# Designing a minibinder for a DUF5655 domain-containing protein

The target is a DUF5655 domain-containing protein from Actinomycetes.

Target sequence: MDARERLTASRTGAAVLRRVRSEVRKLGGAEERATTSQVAFRRRRGFAYLWVPGQYVASDVPVVISLALPTHVRSSRFKEVVQPSVGVWMHHLEVRKVGELDAEFREWLERAYQGAA

Starting minibinder: KKKKRRKKLKRFLLDALMMIDNDDEEDIEEALKFLIKHLKDAAKENKKDPKKRKKLKDFIKEFAKALEKGDLAKNSEKLREIFEAMIKEFFK

Every structure and outcome here is a computed prediction, not an experimental measurement.

## D21Y

The starting design, our first baseline, has no reliable pose, so D21 in its first helix has no known partners. Does tyrosine help there? Predicted binding is weaker, and the baseline stays. The binder still cannot be placed with confidence, so no contact explains why.

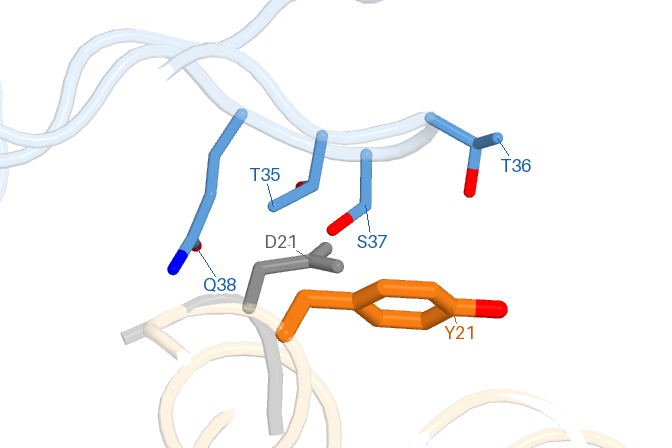
D21Y near target T35, T36, S37 and Q38, with the old binder overlaid on the new pose; the old side chain is gray, the new orange and target residues blue. These views use one predicted model apiece and draw its polar contacts as dashes; the text counts only contacts that most of the models share.

## L14G+E30P

Binder L14 and E30, in the first and second helices, also lack defined partners. What do glycine and proline do? The pair is predicted to be harmful and is dropped. The pose remains uncertain, though both residues tend to destabilize helices.

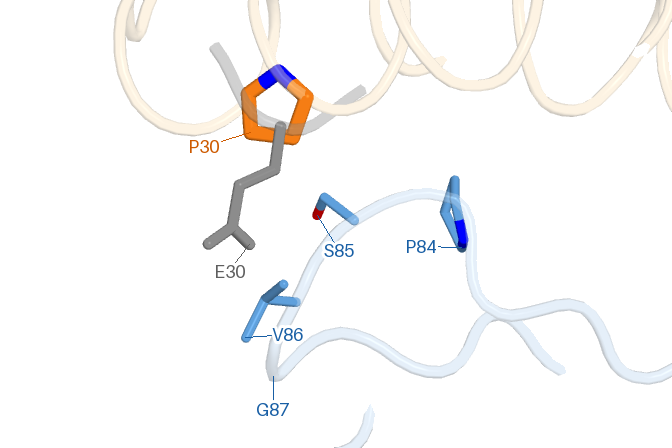
E30P with target P84, S85, V86 and G87.

## E30Q+F34W

What if the still unplaced second helix takes glutamine for E30 and tryptophan for F34? The modelled interface improves, making this candidate the baseline. A pose emerges: Q30 lies against target S85 and V86 and hydrogen-bonds to the V86 backbone, while W34 rests on target P84. Aromatic rings pair well with proline, but either substitution could be responsible.

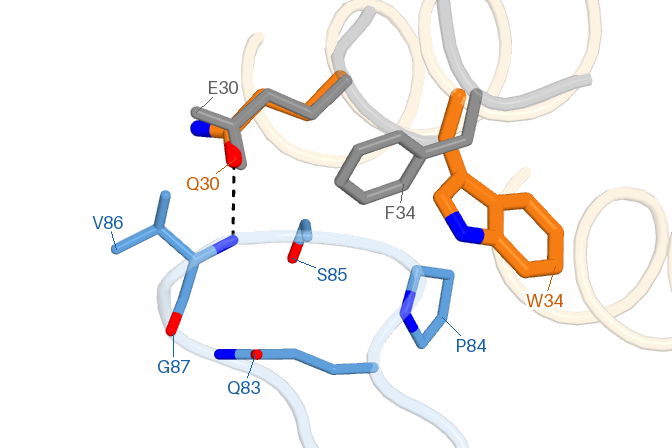
E30Q+F34W with target Q83 through G87.

## D21E+D27L

Binder D21 hydrogen-bonds to target Q38 and, through its backbone, to R42. Binder D27 forms a salt bridge with target R45 and a hydrogen bond with S85. Can glutamate and leucine replace them?

Predicted binding weakens, so neither is kept. E21 retains only the backbone bond, and L27 trades its polar interactions for contact with target S85 and V88. Those losses may outweigh the added packing.

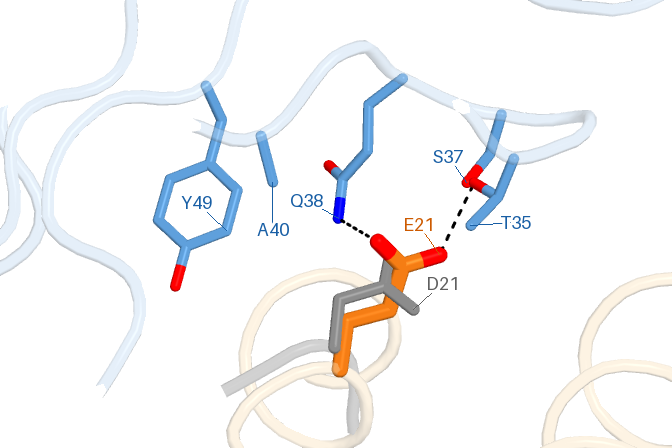
D21E with target T35, S37, Q38, A40 and Y49.

## M18I+R80K

Binder M18 nestles among target Q38, Y49, W51, S66, M90 and H92, while R80 in the binder's fourth helix touches target T35. How do isoleucine and lysine fare? Predicted binding is far weaker, and the baseline stands. No dependable pose remains. Branched isoleucine may fit poorly where flexible methionine reaches, though R80K could contribute.

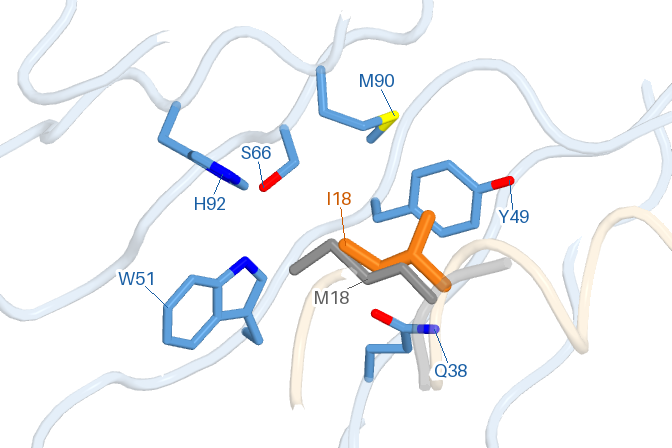
M18I with target Q38, Y49, W51, S66, M90 and H92.

## L17G

Binder L17 leans on target S37. What happens without its side chain? The modelled interface deteriorates, so leucine stays. G17 only grazes target Q38, and binder I87 loses target Y56. Despite new hydrogen bonds elsewhere, reduced packing and a floppier helix probably cost more.

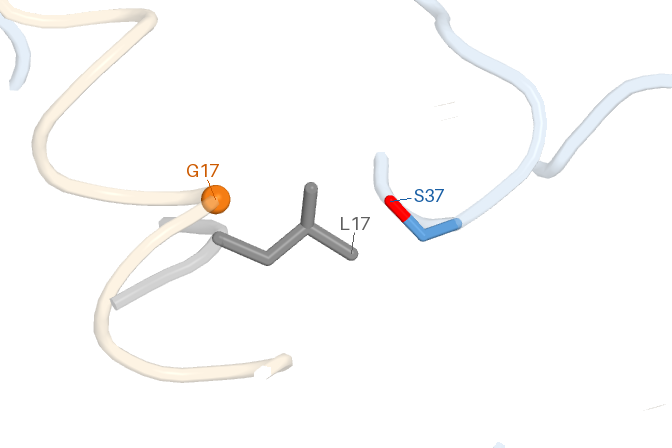
L17G beside target S37.

## L17A+D21E

Can helix-friendly alanine replace binder L17 against target S37, while glutamate replaces D21 beside target Q38 and R42? The pair is predicted to be very harmful and is discarded. The pose becomes unreliable. Each position has featured in an earlier setback, so both substitutions are suspects.

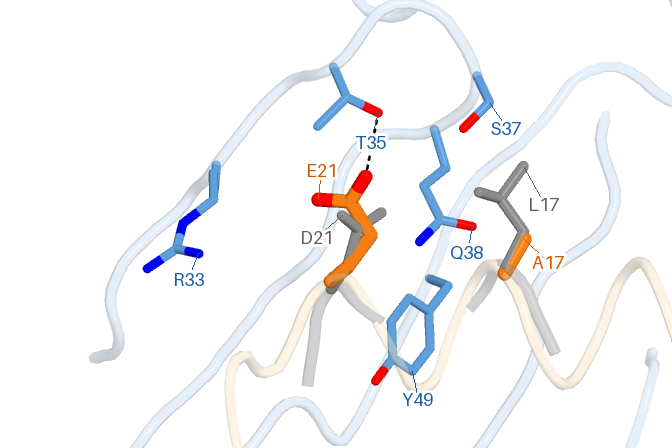
L17A+D21E with target R33, T35, S37, Q38 and Y49.

## M18Y+R80Q

Binder M18 sits by target Y49 and W51, and binder R80 by target T35. Would tyrosine and glutamine suit them? Predicted binding is weaker, leaving the baseline in place. Again there is no trustworthy pose. A rigid ring may fit the methionine site badly, but both candidates that replace M18 also remove R80.

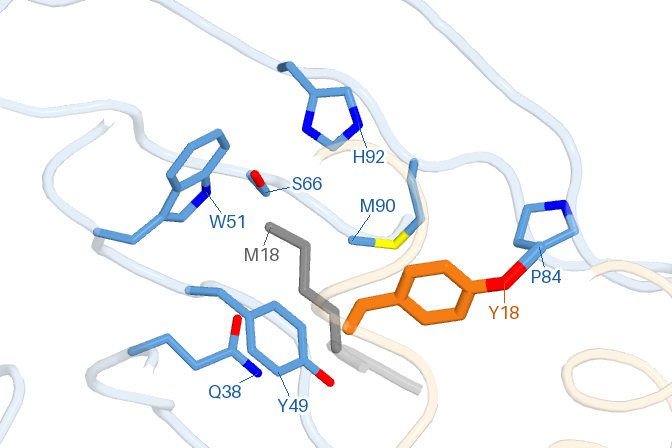
M18Y with target Q38, Y49, W51, S66, P84, M90 and H92.

## K10L+D27E

Binder K10 barely reaches target V57, and D27 engages target R45 and S85. What comes of leucine and a longer acid? Predicted binding is stronger, and both enter the baseline. L10 settles against target Y56 and V57, while E27 keeps the salt bridge but loses the S85 bond. Covering that hydrophobic patch is a plausible cause, although neither substitution is tested alone.

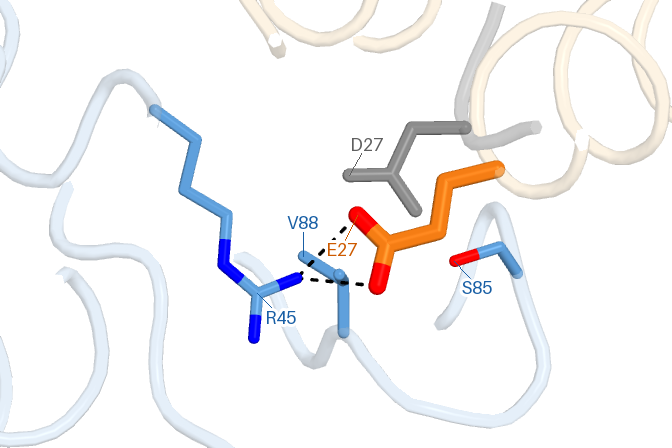
D27E with target R45, S85 and V88.

## L14M

Binder L14 rests against target W51. Is methionine a useful exchange? It is predicted to be helpful and is carried forward. M14 keeps W51 and also reaches target S37, though binder D21 loses its bond to target Q38. The longer, unbranched chain probably fills this space better.

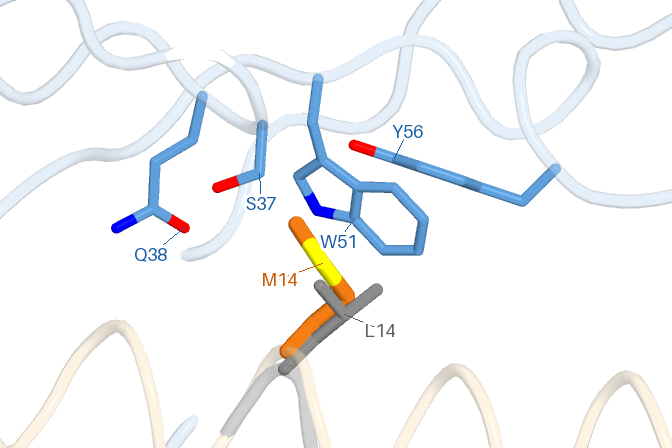
L14M with target S37, Q38, W51 and Y56.

## N22A

Binder N22 lies against target R45. Is alanine enough? The modelled interface deteriorates, and asparagine remains. A22 only brushes target R42 and R45, suggesting that a methyl group is too small for this polar edge.

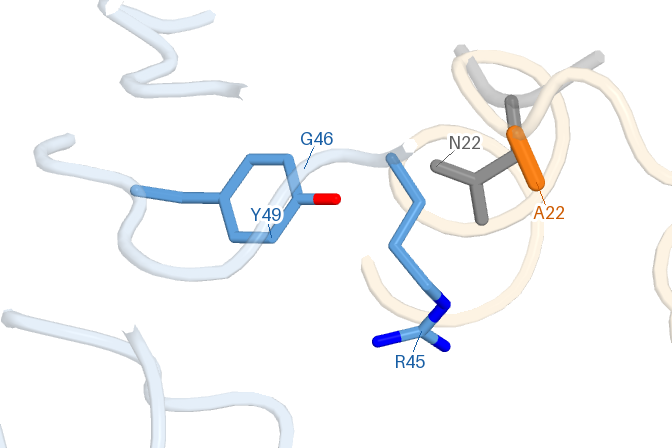
N22A with target R45, G46 and Y49.

## A31E

A31, in the binder's second helix, just grazes target P84. What would glutamate do here? Predicted binding is much weaker, so the candidate is set aside. E31 makes hardly any contact either, while binder D15 loses target V82 and binder Q30 loses target S85. The larger side chain may disturb how the helices sit against this stretch.

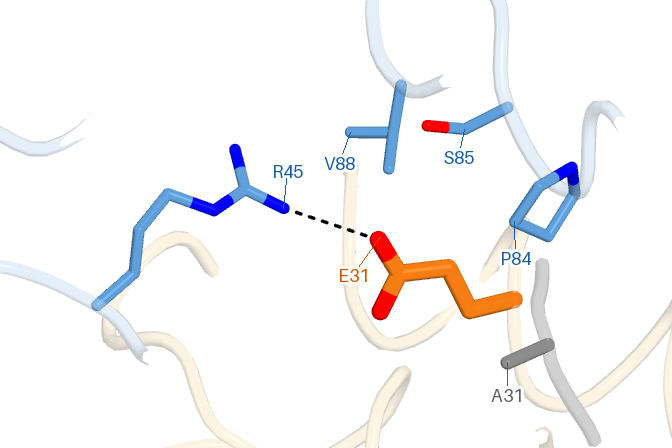
A31E with target R45, P84, S85 and V88.

## E27R

Binder E27 pairs with target R45. What if its charge is reversed? Predicted binding is about the same, and the baseline keeps glutamate. R27 brings positive charge near R45 but also lies against target S85 and V88, and binder E77 gains a salt bridge with target R33. These effects may offset one another.

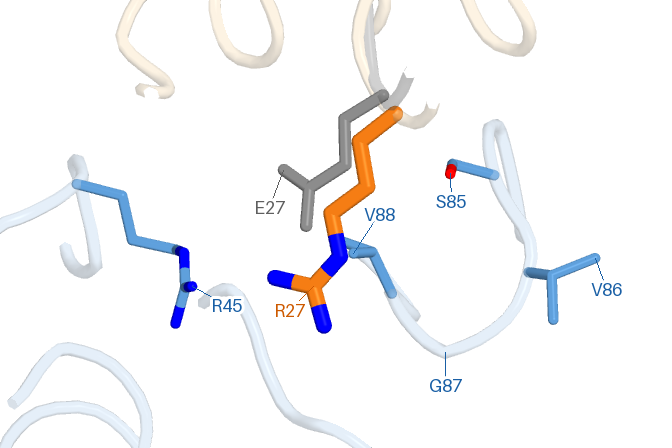
E27R with target R45 and S85 through V88.

## E27L+F91M

Binder E27 has its salt bridge to target R45, and F91, near the binder's end, covers target Y56 and V57. How do leucine and methionine compare? Together they are predicted to be harmless, but offer no gain and are not adopted. L27 rests on R45 and bonds through its backbone to target S85; M91 retains only Y56. The salt bridge again looks replaceable.

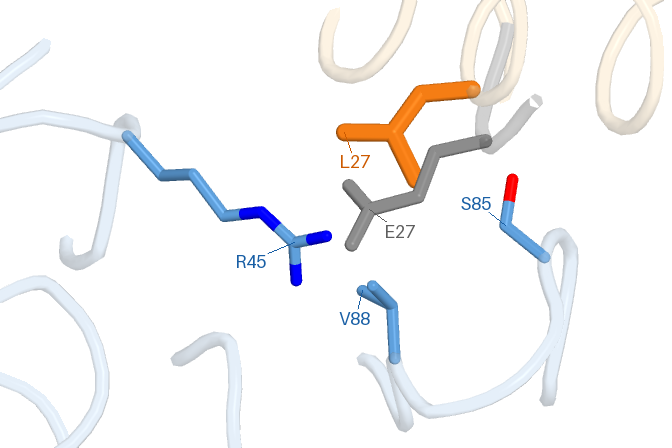
E27L with target R45, S85 and V88.

## A31F

Binder A31 has only slight contact with target P84. Does an aromatic ring suit it? The modelled interface deteriorates sharply, and alanine stays. F31 does meet P84, but binder D15 and W34 both lose target V82. Since glutamate also fares badly, limited room seems a likelier explanation than charge.

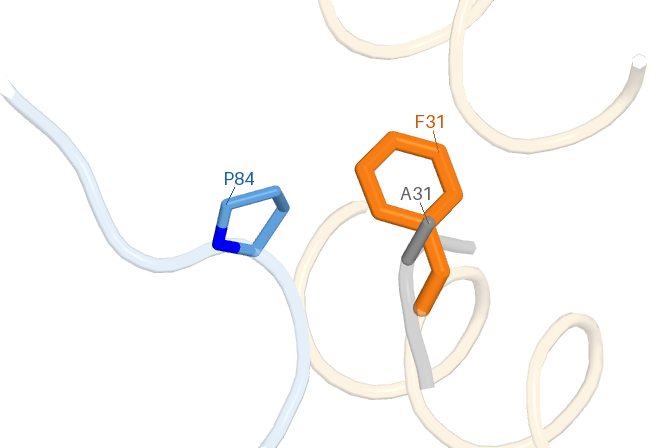
A31F beside target P84.

## R6K

Binder R6 hydrogen-bonds to the backbone of target Y56. Can lysine stand in? Predicted binding hardly changes, and the baseline retains arginine. K6 gives up the bond and touches target V57 instead, so that bond appears dispensable.

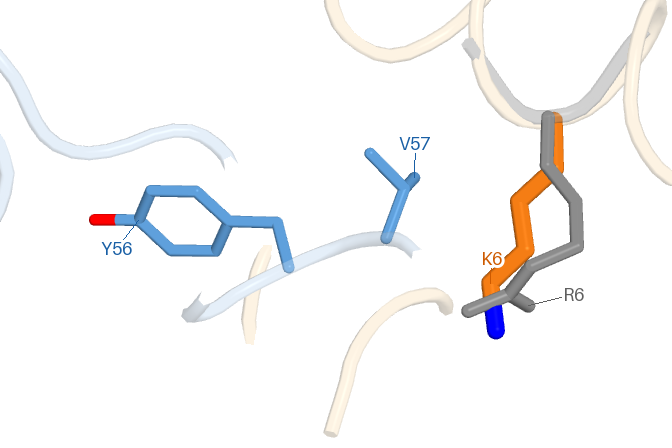
R6K with target Y56 and V57.

## L17M+E84L

Binder L17 now only skims target S37 and Q38, and binder E84 skims target T36. What do methionine and leucine bring? Predicted binding is far weaker, and neither is retained. M17 lies against S37, L84 still barely meets T36, and binder R6 and K7 lose target Y56 and V57, respectively. These modest shifts do not explain so large a drop.

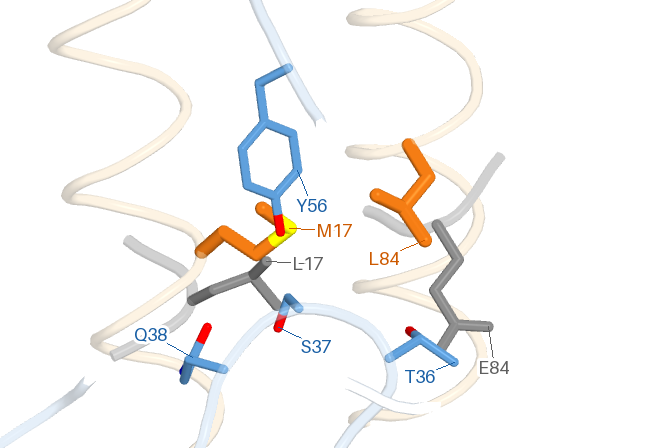
L17M+E84L with target T36, S37, Q38 and Y56.

## L10G

Binder L10 covers target W51, Y56 and V57. What does glycine do there? The substitution is predicted to be harmful, so leucine remains. G10 scarcely reaches Y56 and V57, and binder K7 and F91 also lose V57. Leucine likely supports a hydrophobic cluster as well as its own helix.

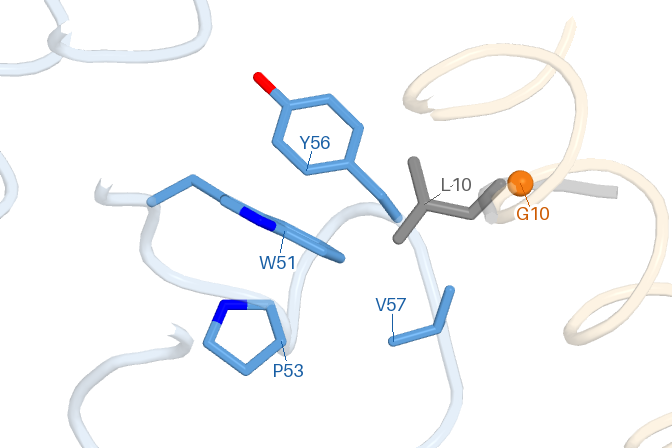
L10G with target W51, P53, Y56 and V57.

## D15T

Binder D15 touches target V82 and hydrogen-bonds to target H92. How does threonine compare? Predicted binding is much stronger, and this candidate becomes the baseline.

T15 keeps both interactions and adds target P84 and M90. Nearby, binder K8 gains a salt bridge with target E80, and binder R11 and F12 reach target W51 and V82, respectively. Threonine probably suits this largely nonpolar site because it preserves the hydrogen bond, adds a methyl group and avoids burying a charge.

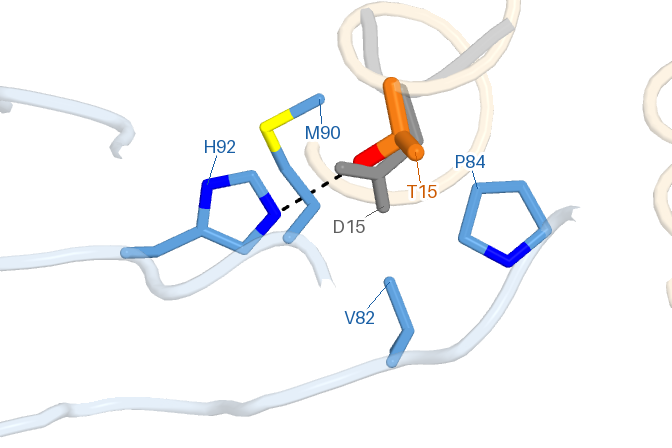
D15T with target V82, P84, M90 and H92.

## The resulting design

The best design carries K10L+L14M+D15T+D27E+E30Q+F34W. Its modelled interface is confident, and predicted binding is far stronger than at the start.

Final sequence: KKKKRRKKLLRFLMTALMMIDNDDEEEIEQALKWLIKHLKDAAKENKKDPKKRKKLKDFIKEFAKALEKGDLAKNSEKLREIFEAMIKEFFK

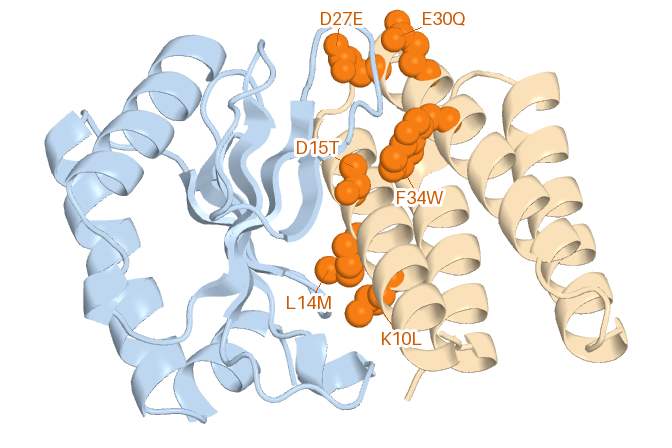
The final complex, with the target pale blue, the binder pale orange and side chains that differ from the start as orange spheres.

## What this target wants

The predictions favor a largely hydrophobic face on the binder's first helix: leucine at 10 against target W51, Y56 and V57, methionine at 14 beside W51, and methionine at 18 among Y49, W51 and M90. Position 15 does best with small, neutral threonine, which packs while bonding to target H92. Binder I87 and F91 add cover over target Y56.

On the second helix, the predictions favor Q30 and W34 together along target V82 to V86, with a small residue at 31. Around the edges, binder K8 and R11 pair with target E80, binder D21 with target R33 and R42, and binder N22 with the target G46 backbone. Binder positions 6 and 27 appear more tolerant.

The predictions argue against bulk at binder position 31, glycine at 10 or 17, alanine at 22 and a return to aspartate at 15. M18 and D21 are also best left alone, though most evidence for that comes from paired substitutions.